# Side-chain choices for a nanobody against a pyridoxamine 5'-phosphate oxidase domain protein

A site built mostly from loops poses a mixed chemical problem: backbone groups that need hydrogen-bond partners lie among charged and hydrophobic side chains, and a binder must make up for the water it displaces. The site here belongs to a pyridoxamine 5'-phosphate oxidase N-terminal domain-containing protein from the Telluria group.

Target sequence: MENISLDKALWVADILHRGKELVLASIRPDGTPHASTMSYANDGLRTYCAISLDSQKAHDIRQHANVAYAINTPYSSWAEIRGVSVDAKASMLHKSDELRQVSDLLLKKYPEFSHVISDTRALPWPGMLFIVLEPLFVSLLDYSKSFGHTEYFSVDPSRLAEVAL

Starting nanobody (VHH): EVQLQASGGGLVQPGGSLRLSCAASGITLSRYILSWYRQAPGKQREVVATITRSGFTFYQDSVEGRFTISRDMAKNTVYLQMNSLKPEDTAVYFCNAHKSYINGPDYWGQGTQVTVSS

Every structure, and every verdict on whether binding rises, falls or holds, comes from computation rather than measurement. Residues are numbered sequentially along each chain, not by an antibody scheme, and all edits are in the binder.

1. What follows from p.Arg53Leu, which replaces a CDR2 arginine that forms a salt bridge with target Asp54? Predicted affinity decreases sharply, and the starting design remains the running best. The candidate cannot be placed reliably on the target, so there are no new contacts to read. Leucine has no charge to offer the aspartate, which suggests that the pairing is an important anchor.

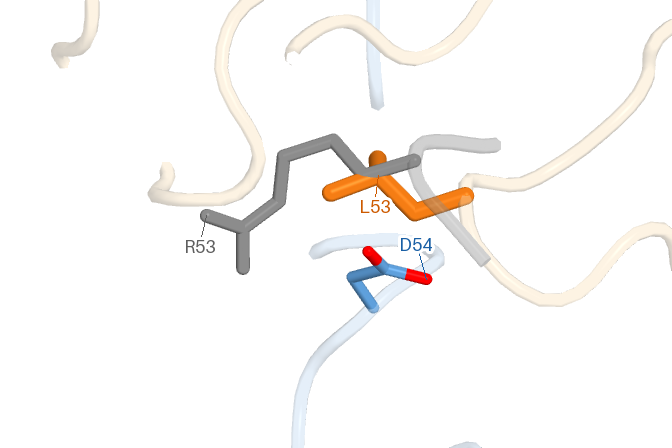
The p.Arg53Leu edit beside target Asp54, with the old side chain gray, the new one orange and target residues blue. In every panel, a dashed line is a polar contact in that particular model; the discussion ignores those that don't recur across predictions.

2. Binder Thr52 in CDR2 only grazes target Leu53 and Asp54; how does p.Thr52Asn fare? It is predicted to boost binding greatly and becomes the running best. The asparagine rests against target Leu53 and hydrogen-bonds to its backbone and to target Asp54. Among other shifts, binder Arg53 gains a backbone hydrogen bond to target Asp54 and binder Gln44 bonds to the backbone of target Arg121, while binder Arg45 loses its salt bridge with target Asp119. The amide probably reaches partners that threonine's hydroxyl cannot.

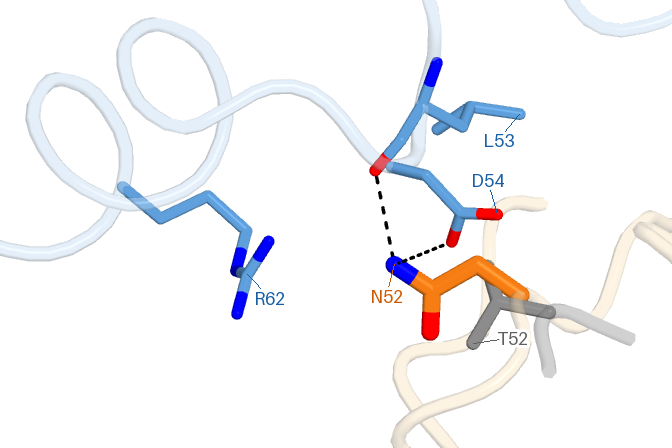
The p.Thr52Asn edit with target Leu53, Asp54 and Arg62.

3. What happens when p.Phe58Tyr alters a CDR2 ring lying against target His94 and Leu129, while p.Ser100Gly removes a CDR3 side chain touching target Asp54? Predicted affinity increases, and both edits are carried forward. The tyrosine keeps the ring contacts and adds a hydrogen bond to the backbone of target Leu93, while the glycine backbone bonds to target Ser52. The added hydroxyl or a more pliable CDR3 could be responsible, but this candidate cannot separate them.

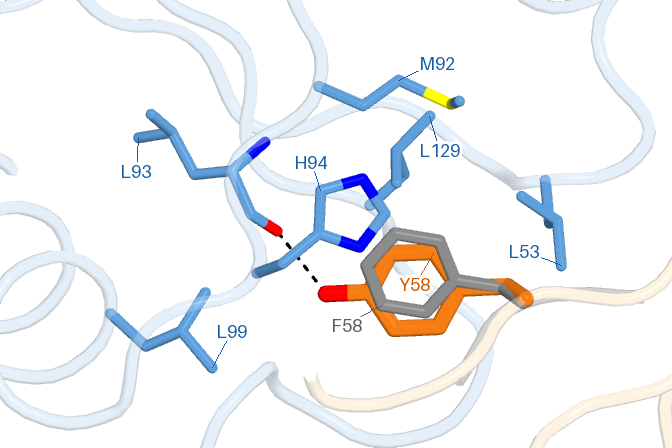
The p.Phe58Tyr edit amid target residues including Leu93, His94 and Leu129.

4. Binder Asn52 hydrogen-bonds to target Asp54 and the backbone of target Leu53, so what does p.Asn52Tyr do? A large decrease in predicted affinity follows, and asparagine stays. No trustworthy arrangement of the complex emerges. A bulky ring probably cannot fit where the compact amide approaches the target's main chain.

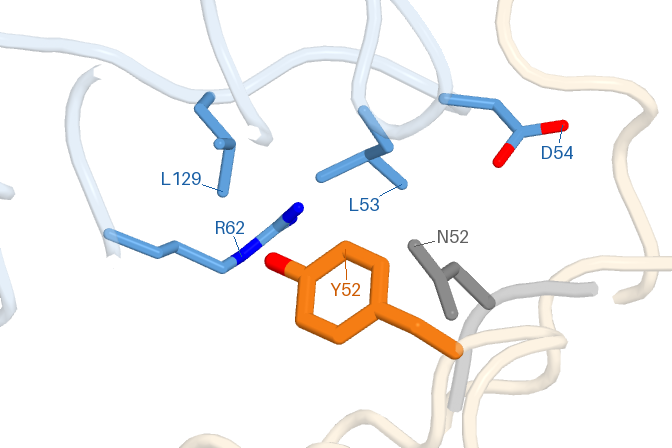
The p.Asn52Tyr edit with target Leu53, Asp54, Arg62 and Leu129.

5. Binder Phe56 in CDR2 touches target Leu53, Arg62 and Met92, and binder Ile102 in CDR3 touches target Phe113, Ile117 and Met128; what comes of combining p.Phe56Asp and p.Ile102Phe? The pair is predicted to diminish binding greatly, and neither edit is kept. The aspartate retains only target Arg62, whereas the new phenylalanine keeps isoleucine's partners and adds target Val116. Binder Gln44, Asn52 and Tyr58 each lose a hydrogen bond. Lost hydrophobic contact at binder position 56 is a plausible cause, though crowding at 102 cannot be excluded.

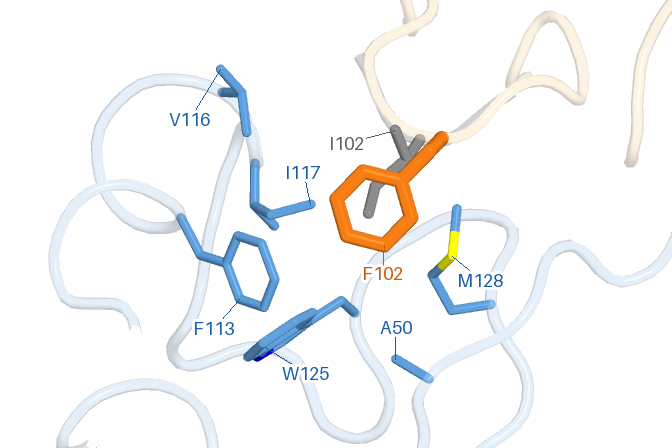
The p.Ile102Phe edit amid target residues including Phe113, Val116, Ile117 and Met128.

6. How does the design respond to p.Ile102Asn alone, at the isoleucine that meets target Phe113, Ile117 and Met128? Predicted affinity decreases, leaving the running best unchanged. The asparagine finds no lasting partner, and binder Gly100 loses its backbone bond to target Ser52. An amide is costly to strip of water, and this hydrophobic patch probably offers little in return.

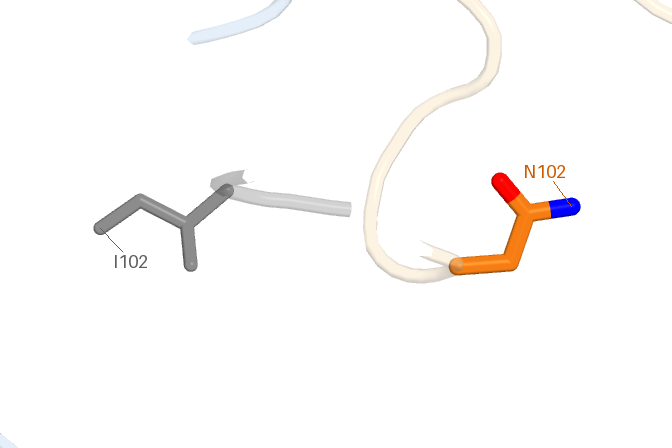
The p.Ile102Asn edit, with the old binder laid onto the new pose and no target residue near enough to draw.

7. Binder Tyr58 bonds to the backbone of target Leu93 and leans on target His94 and Leu129; what is the effect of p.Tyr58Lys? It is predicted to diminish binding severely, so tyrosine is retained. The modelled complex is too uncertain to assign contacts. A flexible, charged chain presumably replaces neither the flat ring surface nor the hydroxyl that the ring holds in position.

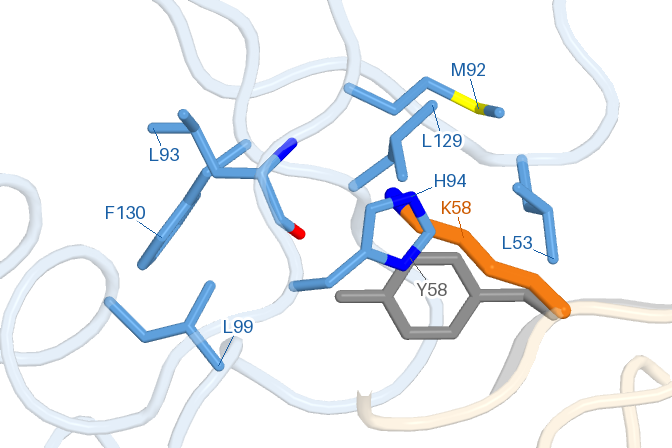
The p.Tyr58Lys candidate laid onto the earlier design's pose, near target residues including Leu93, His94 and Leu129.

8. What does p.Thr50Ser do at a CDR2 threonine that sits against target Leu53? Predicted affinity increases, and the serine joins the running best. It makes only faint contact with that leucine, while binder Ile102 gains contact with target Val116. Removing a methyl group may let the interface settle differently, but the local contacts do not explain the gain.

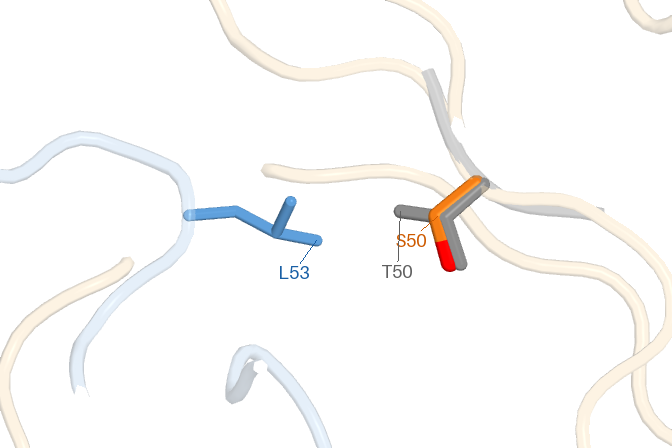
The p.Thr50Ser edit beside target Leu53.

9. How does p.Tyr58Leu fare, given tyrosine's bond to the target Leu93 backbone and its contacts with target His94 and Leu129? This edit is predicted to diminish binding and is set aside. The leucine merely brushes target Leu53 and Leu129, and binder Phe56 loses contact with target Met92. Taken with the lysine result, this suggests that the position needs an aromatic shape and that hydrophobicity alone is insufficient.

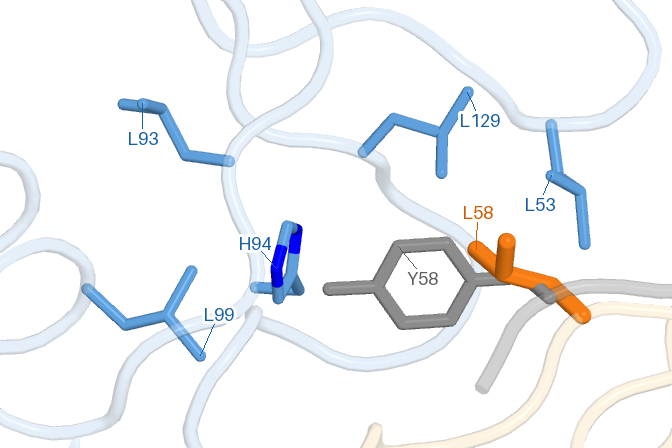
The p.Tyr58Leu edit with target Leu53, Leu93, His94, Leu99 and Leu129.

10. Binder Gly100 bonds through its backbone to target Ser52; what happens with p.Gly100Asp? Predicted affinity decreases steeply, and glycine stays. The aspartate makes no persistent contact, and binder Asp61 in the framework loses its hold on target His94 and Lys95. Since serine at this position touches target Asp54, a carboxylate here probably meets repulsion from that like charge.

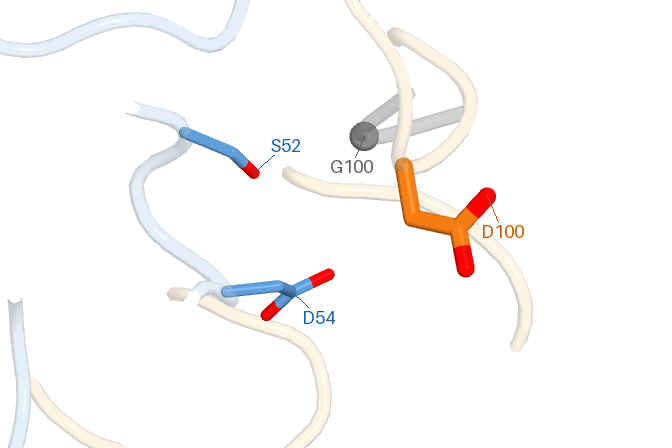
The p.Gly100Asp edit with target Ser52 and Asp54.

11. In the running best, binder Asn52 touches target Leu53 and bonds to its backbone, while binder Asp106 in CDR3 bonds to target Ser118; what results from p.Asn52Thr with p.Asp106Ser? Together they are predicted to diminish binding, and both are dropped. The serine preserves the bond to target Ser118. The threonine touches target Leu53 and Asp54 without the backbone bond, and binder Gln44 loses its bonds to target Arg100 and Arg121. Candidate 2 makes the loss of asparagine the likelier cause, although the other edit may contribute.

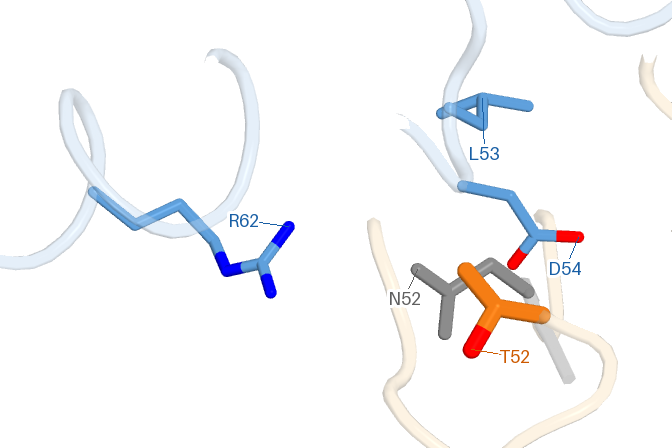
The p.Asn52Thr edit with target Leu53, Asp54 and Arg62.

12. What about p.Gly100Tyr, again at the glycine whose backbone bonds to target Ser52? The result is a decrease in predicted affinity, so the running best stands. Tyrosine keeps that bond and adds contact with target Asp54. However, binder His98 loses its bond to the target Pro126 backbone, and binder Ile102 parts from target Phe113 and Val116. The ring seems to find room at the expense of its CDR3 neighbours.

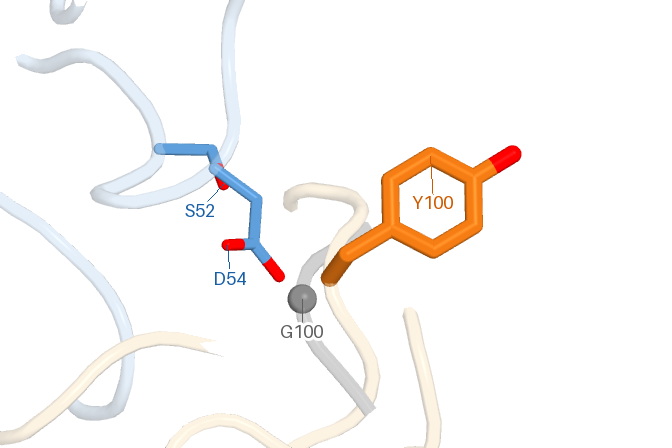
The p.Gly100Tyr edit with target Ser52 and Asp54.

13. Binder Phe56 lies against target Leu53, Arg62 and Met92; how does p.Phe56Gln compare? Predicted affinity decreases, and phenylalanine is kept. Glutamine hydrogen-bonds to target His59 and still touches target Arg62, but gives up the leucine and methionine. Binder Tyr58 also loses its bond to the target Leu93 backbone. The new polar contacts apparently do not repay the lost hydrophobic ones, a reading that also fits the aspartate in candidate 5.

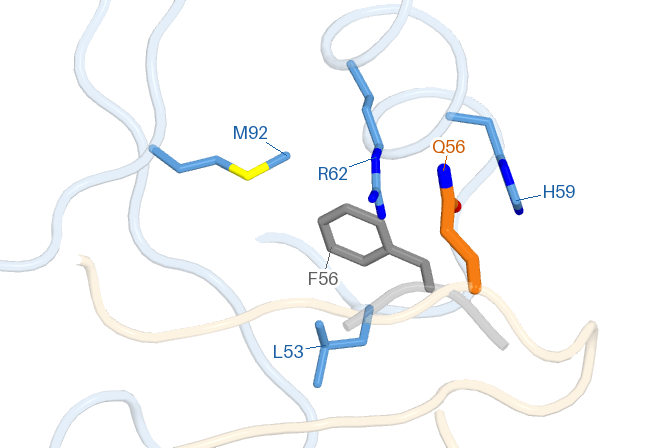
The p.Phe56Gln edit with target Leu53, His59, Arg62 and Met92.

14. With binder Ile102 now touching target Phe113, Val116, Ile117 and Met128, what does p.Ile102Leu bring? Predicted affinity is essentially unchanged, and the running best keeps isoleucine. Leucine contacts just target Val116 and Ile117, which suggests that this patch accepts differently branched hydrocarbon side chains.

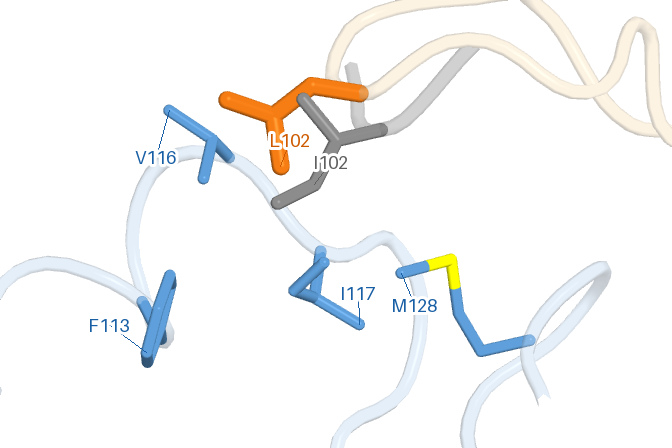
The p.Ile102Leu edit with target Phe113, Val116, Ile117 and Met128.

15. What happens when p.Ile102Val shortens the isoleucine touching those same target residues? Predicted affinity holds about level, and the edit is not adopted. Valine only skims target Val116, Ile117 and Met128. Set beside leucine and asparagine, it suggests that nonpolar character matters more here than an exact fit.

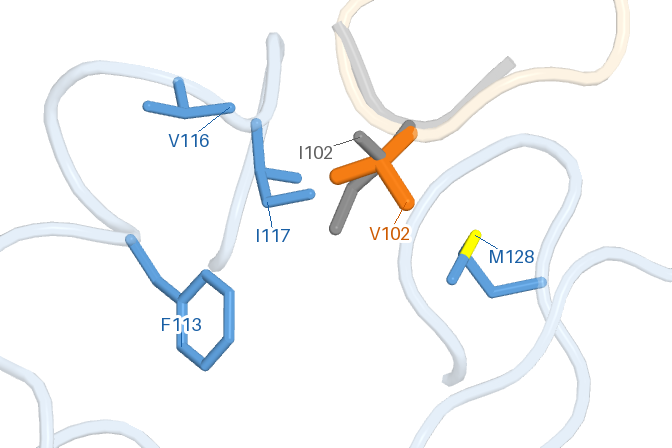
The p.Ile102Val edit with target Phe113, Val116, Ile117 and Met128.

The best design overall is candidate 8, carrying p.Thr50Ser, p.Thr52Asn, p.Phe58Tyr and p.Ser100Gly. Its predicted affinity is far higher than that of the start, and its interface is modelled with confidence.

Final sequence: EVQLQASGGGLVQPGGSLRLSCAASGITLSRYILSWYRQAPGKQREVVASINRSGFTYYQDSVEGRFTISRDMAKNTVYLQMNSLKPEDTAVYFCNAHKGYINGPDYWGQGTQVTVSS

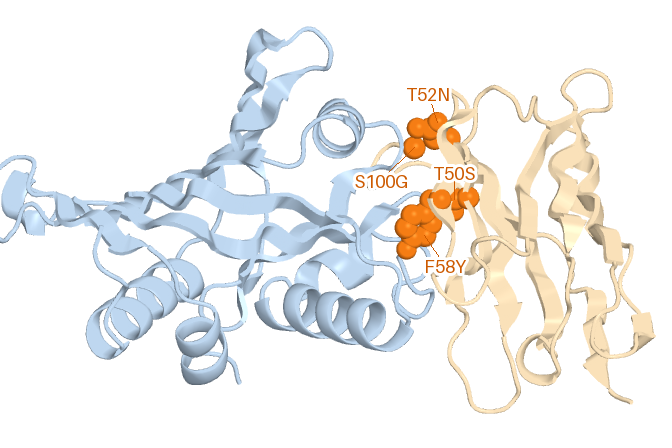
The whole final complex, with the target pale blue, the binder pale orange and the side chains that differ from the start as orange spheres.

Against this target, the predictions favor a CDR2 that combines well-placed polar groups with aromatic surface. Binder Arg53 supplies a positive charge for target Asp54, and binder Asn52 a compact amide for the target Leu53 backbone. Binder Phe56 covers target Leu53, Arg62 and Met92, while binder Tyr58 meets target His94 and Leu129 and bonds to the target Leu93 backbone. Serine is preferred to threonine at binder position 50.

In CDR3, the predictions favor a small, uncharged residue at binder position 100, with its backbone bonded to target Ser52, and isoleucine, leucine or valine at 102, facing the hydrophobic patch around target Ile117. The framework also takes part in the modelled interface, with binder Arg45 and Val47 pairing backbone to backbone with target Leu123, and binder Asp61 with target His94, though no edit tests these positions.

The predictions argue against replacing the charge at binder position 53 with leucine, placing a bulky ring at 52 or 100, bringing an acid to 100, removing the ring at 56 or 58, and making 102 polar.